# Fitting a Nanobody to a Phenylalanine Loop and an Acidic Helix on TsaE

The site in this study set a mixed chemical problem. A loop of the target held out a greasy aromatic ring, which called for a nonpolar pocket. Beside it ran a helix rich in acidic side chains, with a few basic ones among them, which called for charge and hydrogen bonding. A good binder had to bury the ring without leaving the charged groups unanswered.

The target was the tRNA threonylcarbamoyladenosine biosynthesis protein TsaE from Verrucomicrobiota, part of the machinery that makes a modified base in certain tRNAs. The binder was a nanobody, a single antibody domain that reaches its target mainly through three loops, CDR1 to CDR3. Structures and binding outcomes alike were computed here, not measured in a laboratory.

Target sequence: MKKILTSEKETREFGAEIAGDLRPGDVLGLMGQLGAGKTHFTQGIVAALGSETAVTSPTFTLVNEYHDGRLPVFHFDFYRMDSPDEVVKIGWDEFLDEPGVVIVEWADKFPELLPDHTTWWKFSMAEDESRVLES

Starting binder sequence: EVQLVESGGGLVQPGGSLRLSCAASGRTSNTYPMGWFRQAPGKGRELVASIKVSSGSTYYPDSVEGRFTISRDNAKRMVYLQMNSLRAEDTAVYYCAAGVLLSTGRLKVYWGQGTQVTVSS

The predicted pose of the binder on its target:
């Protein structure tokens, strides 16, 4: 699937569309260049699930949890992680076992950690600065 | 439980420098990241520096990179923020934060009470 998005709002709206199909145990691996919309996509998902919590990249906590929607969301960002062992230390295996959705920005940094049922999304920017999402 | 006490805030002119200190006490053995956040009036709390206890790896957002430096003294249980080339937009309450790894693998964040930094002529 390929989607061309022309704004941050469209990126959030597409995240909202994807949220309708999410089930407990789903894992989304987000990869692609900085500024291409990974966090806005996650914001769209979290908001569509009914959360009123503002979504930010988990740079300090290394994982953010959103429990106030219809499905829990566990939001990781591997960009600042030093190793796969660090991801495991912050409870990766436990989050995968919980009923909820795991969303991982920069997931291709440690692809060996992601389960086989992971849905991968590649974010890129076209020459006209529109965002391109591919799965 | 971890307790954090900040100090070193104050009034400084634009272009000046301040060094903030954060003393950590309590159960600090499982502390993983430590960092500094700031909150200006009417805005949310934003990360300005972090350091990982195990590796010493640091992070800064673009707004402060090159001007702010985080450091640690393990023996004294201290974390510092050296702030140079201060600007009016750096005016905020600065909070020390520590992430503690729980036995369940989750990270709980502890906050200090905050110290005011005011940059004005």
């Amino acid at each position: 699937m390929k989607k061309i998005l022309t704004s941050e709002k469209e990126t959030r709206e597409f995240g909202a569309e994807i949220a309708g199909d999410l089930r407990p145990g789903d894992v989304l691996g987000l990869m692609g260049q900085l500024g291409a919309g990974k966090t806005h996509f996650t914001q769209g998902i979290v908001a569509a699930l009914g959360s009123e919590t503002a979504v930010t990249s988990p740079t300090f906590t290394l994982v953010n949890e959103y429990h106030d929607g219809r499905l829990p969301v566990f939001h990781f960002d591997f960009y600042r992680m030093d190793s796969p062992d660090e991801v495991v230390k912050i409870g990766w295996d436990e989050f995968l076992d919980e009923p909820g959705v795991v969303i991982v920005e920069w997931a291709d940094k440690f692809p060996e950690l992601l389960p086989d049922h992971t849905t991968w999304w590649k974010f890129s920017m076209a020459e006209d600065e529109s965002r391109v999402l591919e799965s | 439980e971890v307790q954090l006490v900040e100090s070193g805030g104050g009034l400084v002119q634009p272009g000046g420098s301040l060094r903030l200190s954060c003393a950590a006490s309590g159960r600090t053995s499982n502390t993983y990241p430590m960092g500094w956040f700031r909150q200006a009036p009417g805005k949310g709390r934003e990360l300005v520096a972090s350091i990982k206890v195990s590796s010493g790896s640091t992070y800064y957002p673009d707004s402060v990179e090159g001007r702010f430096t985080i450091s640690r003294d393990n023996a004294k249980r201290m974390v510092y923020l050296q702030m140079n080339s201060l600007r009016a937009e750096d005016t905020a309450v600065y909070y020390c934060a520590a992430g503690v790894l729980l036995s369940t693998g989750r990270l709980k964040v502890y906050w200090g009470q905050g110290t005011q930094v005011t940059v004005s002529s």

Residues are numbered sequentially along each chain, not by an antibody scheme. On the target, the exposed ring was F60, with T59, T61 and L62 beside it in the loop. The helix supplied E86, K89, I90 and E94, and another loop supplied R80 and D82. In the starting model, the binder's P33, F37, L47, S50, A97 and V109 surrounded F60, while K52 formed salt bridges with D82 and E86. Each step below was compared with the template, meaning the best design so far.

## Step 1: R106K

R106K was predicted to make binding weaker, so the template stayed as it was. R106 sits in CDR3, where it lay against the target's E65 and F95 and formed salt bridges with E65 and E98. K106 kept the contacts with E65 and F95 and the salt bridge with E65, but lost the one with E98. Both side chains are positively charged, so charge alone did not separate them. A likely reason for the loss is that lysine answered only one of the two acidic groups.

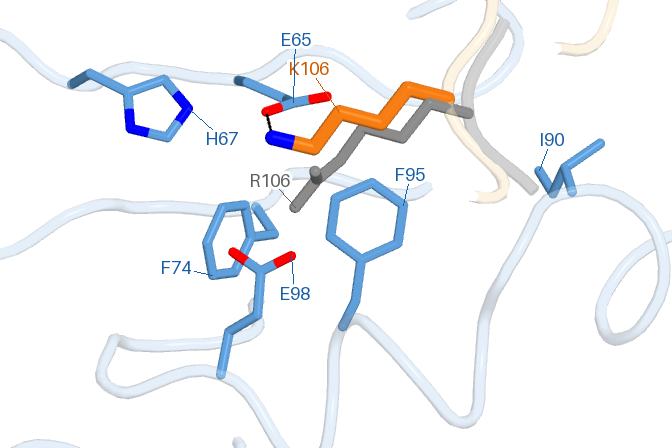
Close-up of R106K, with the old side chain in gray, the new one in orange, and target residues including E65, F95 and E98 in blue. Dashes in these pictures mark polar contacts in a single prediction; the text goes by what most predictions agree on, which may be fewer bonds.

## Step 2: L107T and V109T

The predicted outcome of L107T with V109T was a loss of binding to the target, and neither substitution was kept. Both positions are in CDR3. L107 had rested against the target's T61, and T107 made only marginal contact there. V109 had touched F60, and T109 still did. Threonine is more polar than leucine or valine, which may have suited this greasy patch less well. Because the two changes came together, the loss cannot be assigned to either one.

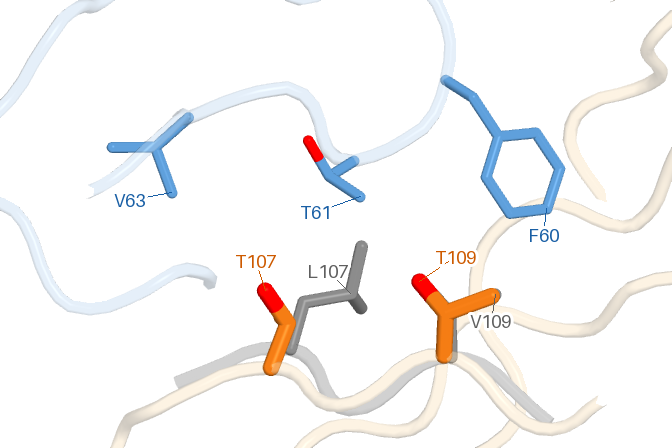
Close-up of L107T and V109T beside target residues F60, T61 and V63.

## Step 3: Y32G

The Y32G variant was scored against the template, and its predicted binding was judged worse. The template was retained. Y32, in CDR1, had placed its ring against the target's L62 and E86 and hydrogen-bonded to E86. The model could not place the G32 variant reliably, so there were no new contacts to compare. Glycine has no side chain beyond a hydrogen, and the probable cost was both the aromatic surface and the hydrogen bond.

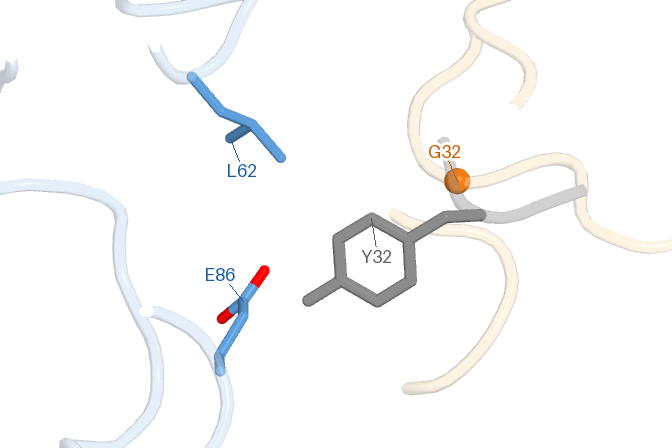
Close-up of Y32G beside target residues L62 and E86.

## Step 4: G105K

On the matter of G105K, binding was predicted to improve, and K105 became part of the template. G105, in CDR3, had only grazed the target's K89, I90 and G91. K105 lay against G91 and E94 and formed a salt bridge with E94. The natural inference is that a positive charge suited this acidic stretch of the helix, where glycine had offered nothing to pair with it.

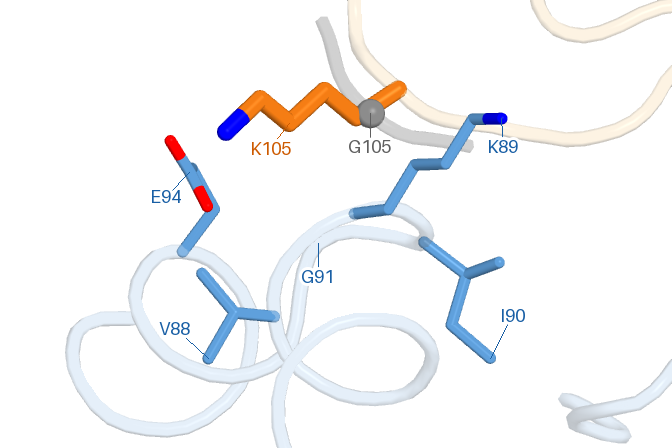
Close-up of G105K beside target residues including G91 and E94.

## Step 5: L107N

L107N was predicted to make binding much weaker, and the template kept its leucine. In the template of this step, L107 touched both T61 and L62 of the target. With N107, the model gave no dependable placement, so the fate of those contacts is unknown. Asparagine is polar where leucine is greasy, and losing nonpolar contact with L62 may have contributed. That reading belongs to this template, since a side chain's value depends on its neighbors.

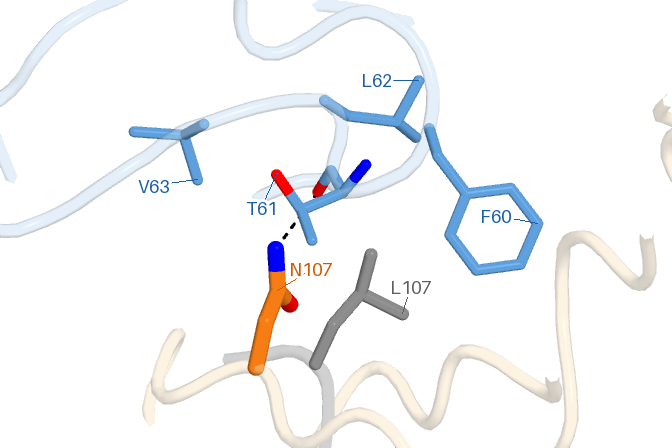
Close-up of L107N beside target residues F60, T61, L62 and V63.

## Step 6: S50K and L107G

The predicted outcome of S50K with L107G was a large loss of binding to the target, and both were set aside. S50, in CDR2, had touched F60, while L107 in CDR3 had touched T61 and L62. Neither new side chain could be placed with any certainty. The pair put a charged chain near an aromatic ring and removed a greasy one from the neighboring loop, and either could plausibly hurt. Without the single variants, the damage cannot be divided between them.

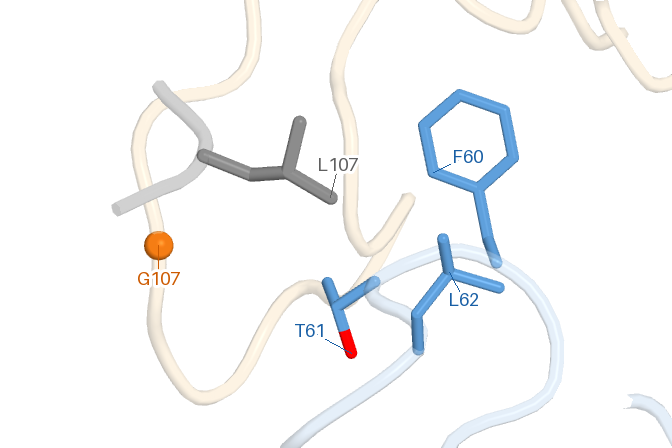
Close-up of L107G, laid onto the earlier design's pose, beside target residues F60, T61 and L62.

## Step 7: S50Y and L101A

The variant carrying S50Y and L101A was scored against the template, and its predicted binding was judged far worse. Nothing was carried forward. The small S50 had again been in contact with F60, and L101, in CDR3, had rested on the target's K89. The model of the variant was too uncertain to show what replaced those contacts. A bulky tyrosine may have crowded the space near F60, but alanine also shortened the side chain facing K89, so the cause remains open.

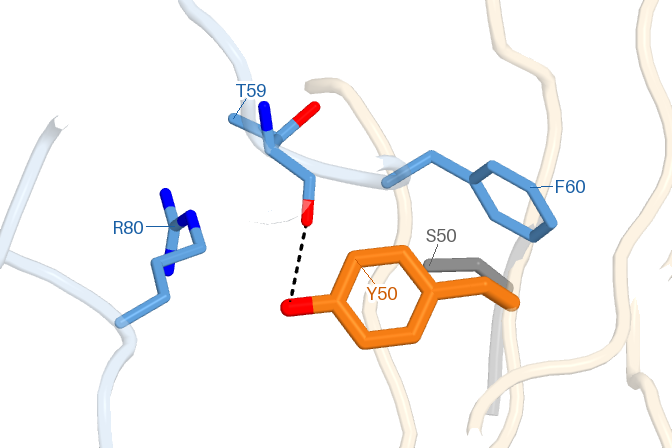
Close-up of S50Y beside target residues T59, F60 and R80.

## Step 8: P33L and M34S

On the matter of P33L with M34S, binding was predicted to improve, and both substitutions entered the template. They are neighbors in CDR1. L33 kept the contact with F60 that P33 had made, and S34 touched F60 as slightly as M34 had. Elsewhere, the binder's Y59 lost its contact with T59 of the target. These contacts do not explain the gain, and the pair was never separated, so neither change can be given the credit.

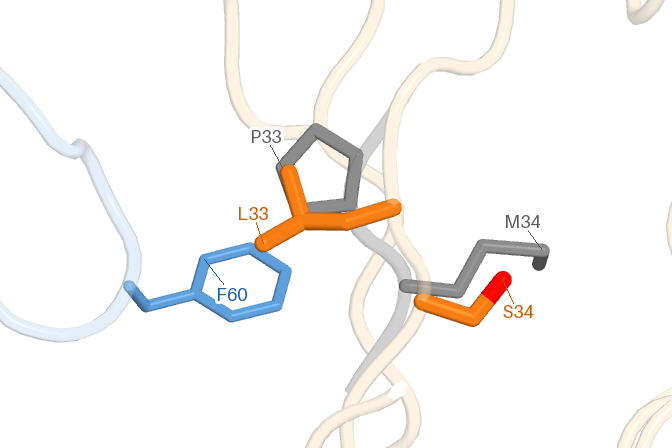
Close-up of P33L and M34S beside target residue F60.

## Step 9: Y32E and L107S

Y32E with L107S was predicted to make binding far weaker, and the template was unchanged. Y32 had touched the target's L62, E86 and K89 and hydrogen-bonded to E86. E32 kept L62 and K89 and gained a salt bridge with K89, but lost E86. S107 held on to L62 and lost T61, while the binder's L47 lost F60. The new salt bridge evidently did not compensate. One possible reason is that a negative side chain was poorly suited to a place beside E86, though L107S may share the blame.

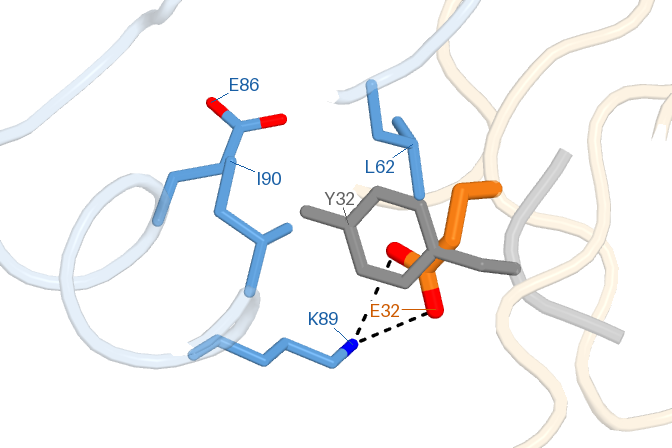
Close-up of Y32E beside target residues L62, E86, K89 and I90.

## Step 10: G99N

The predicted outcome of G99N was a gain in binding to the target, and N99 joined the template. G99, in CDR3, had made only slight contact with F60. The side chain of N99 lay against F60 and T61 and hydrogen-bonded to the backbone of both. Around it, L33 gained L62, L101 gained I90, and the backbone of S57 hydrogen-bonded to R80. Y32, however, lost its contacts with L62 and E86, including the hydrogen bond. The new polar contacts with the loop's backbone probably outweighed that loss.

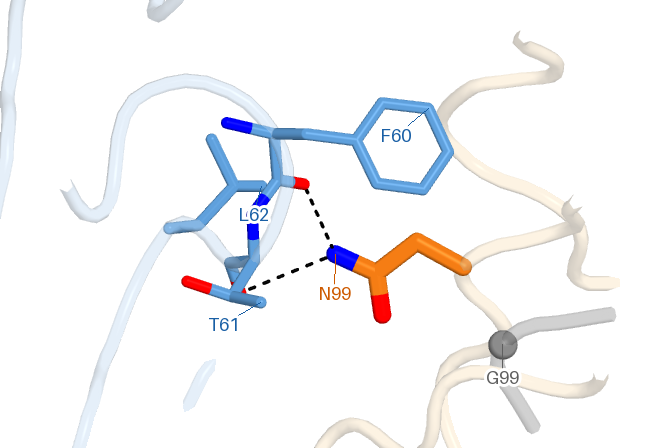
Close-up of G99N beside target residues F60, T61 and L62.

## Step 11: L107N

The L107N variant, this time built with L33, S34 and N99 in place, was scored against the template, and its predicted binding was judged better. N107 was carried forward. L107 had touched L62 and I90. N107 kept I90 and hydrogen-bonded to the backbone of T61. Y32 regained L62 and E86, with its hydrogen bond, while losing I90; L33 lost L62 and N99 lost its packing against T61. The polar side chain now had a partner in the modelled loop, which may account for the gain. The same substitution had fared badly in step 5, so its effect depended on context, though which earlier change mattered was not tested.

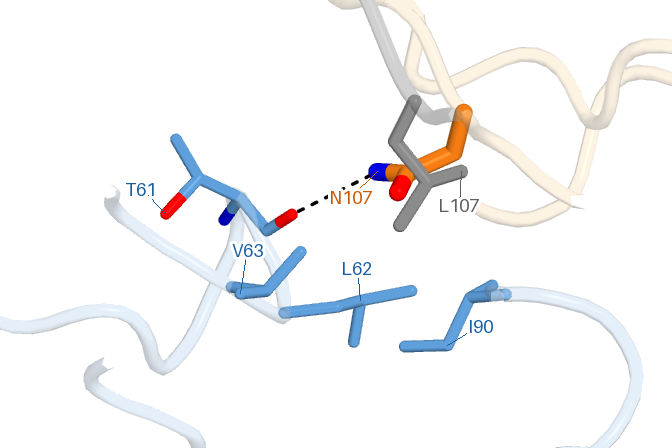
Close-up of L107N beside target residues T61, L62, V63 and I90.

## Step 12: Y59T

On the matter of Y59T, binding was predicted to be about the same, and the template kept its tyrosine. Y59, in CDR2, had lain against Y79 and R80 of the target. T59 gave up Y79 but stayed against R80 and formed a hydrogen bond with it. The likely explanation is a trade: less aromatic surface for one polar contact, with little net effect.

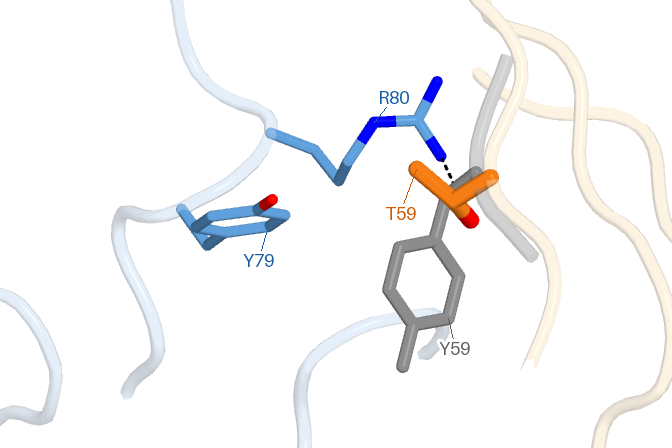
Close-up of Y59T beside target residues Y79 and R80.

## Step 13: L33F

L33F was predicted to make binding weaker, so L33 remained. L33 had touched F60 alone, whereas F33 reached F60, L62 and R80, and L101 gained K89 and I90. Against these additions, N107 lost its hydrogen bond to the backbone of T61. That lost bond may be part of the reason, but the contacts do not settle the matter. The step does show that more contacts need not mean stronger predicted binding.

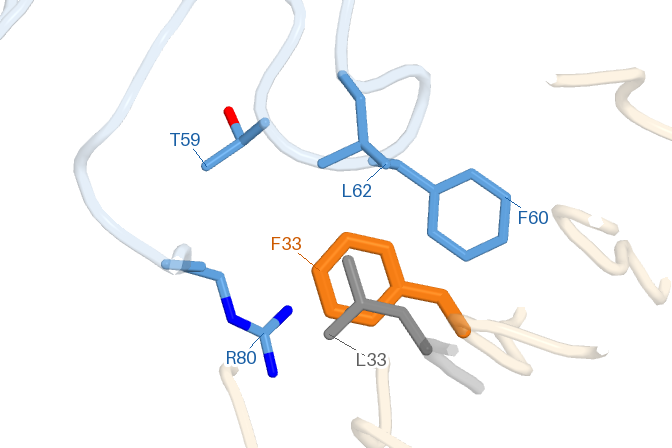
Close-up of L33F beside target residues T59, F60, L62 and R80.

## Step 14: Y32H

The predicted outcome of Y32H was a loss of binding to the target, and Y32 stayed in the template. Y32 had contacted L62 and E86 and hydrogen-bonded to E86. H32 kept L62 and hydrogen-bonded to the backbone of R80, but lost E86 altogether; K52 also came to rest against D82. Histidine is aromatic and polar too, so those general traits were not enough. Losing the link to E86 is the likeliest reason.

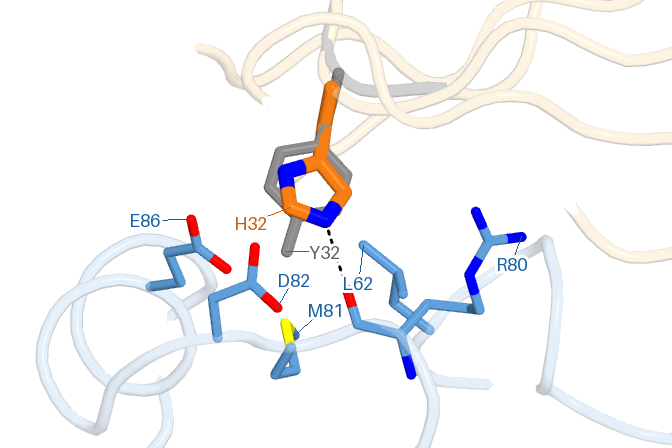
Close-up of Y32H beside target residues including L62, R80 and E86.

## Step 15: V109Y

The V109Y variant was scored against the template, and its predicted binding was judged far worse. V109 was retained. This compact CDR3 side chain had touched F60 and T61. The model found no trustworthy placement for Y109, so its contacts cannot be described. Tyrosine is much larger than valine, and a lack of room beside F60 is a reasonable suspicion.

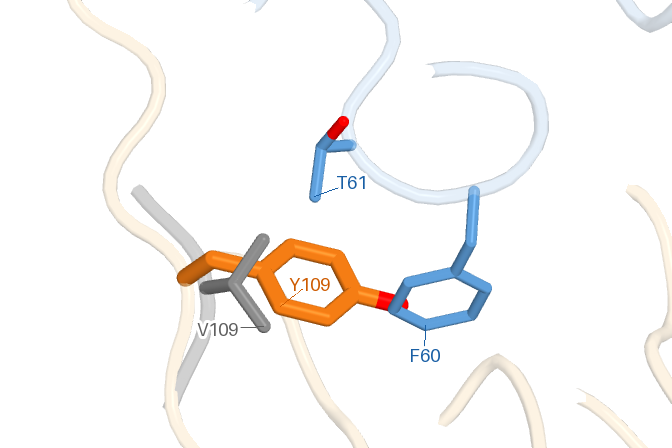
Close-up of V109Y, laid onto the earlier design's pose, beside target residues F60 and T61.

## The final design

The best design was the template left by step 11, carrying P33L, M34S, G99N, G105K and L107N. Its binding was predicted to be far better than that of the starting nanobody, and its interface was modelled with confidence.

Final binder sequence: EVQLVESGGGLVQPGGSLRLSCAASGRTSNTYLSGWFRQAPGKGRELVASIKVSSGSTYYPDSVEGRFTISRDNAKRMVYLQMNSLRAEDTAVYYCAANVLLSTKRNKVYWGQGTQVTVSS

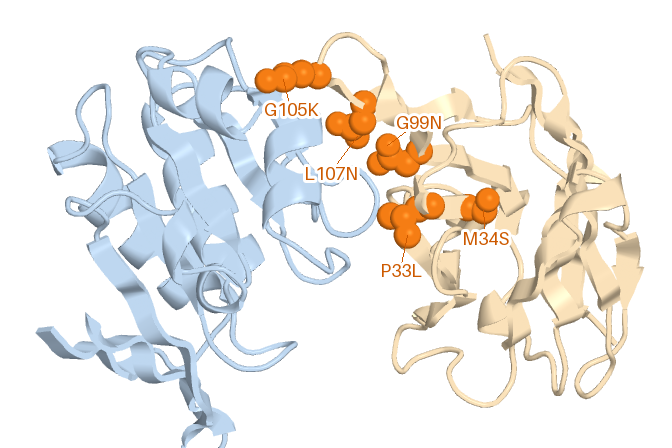
The whole final complex, with the target in pale blue, the binder in pale orange, and the side chains that differ from the start as orange spheres.

## What this target wants from a binder

The predictions favor a compact, mostly nonpolar surround for F60. In the final model, L33, F37, L47, S50, A97 and V109 provided it, together with N99. At position 33, leucine was preferred to phenylalanine; its advantage over proline was seen only alongside M34S. Valine suited position 109, where tyrosine fared far worse. Lysine and tyrosine at position 50 both appeared in much weaker variants, but always with a second change, so small serine is the cautious choice.

Around that center, the predictions favor polar side chains that can reach the loop's backbone. N99 did this for F60 and T61, and N107 did it for T61. Position 107 needs care: asparagine helped only in the later template, and the threonine, glycine and serine variants all came with other changes.

Toward the helix, the predictions favor tyrosine at position 32, where it met both L62 and E86. Glycine and histidine were weaker, and glutamate did badly in a paired change. Positive charge suited position 105, near E94. At position 106, arginine was preferred to lysine, although its salt bridges in the starting model were absent from the final one. K52 bridged D82 and E86 throughout the start and final models, but was never varied. Position 59 was more tolerant, accepting tyrosine or threonine about equally.

What to avoid, on this evidence, is bulk beside F60 at positions 33 and 109, loss of the tyrosine facing E86, and judging a substitution by its number of contacts or by its result in a different template.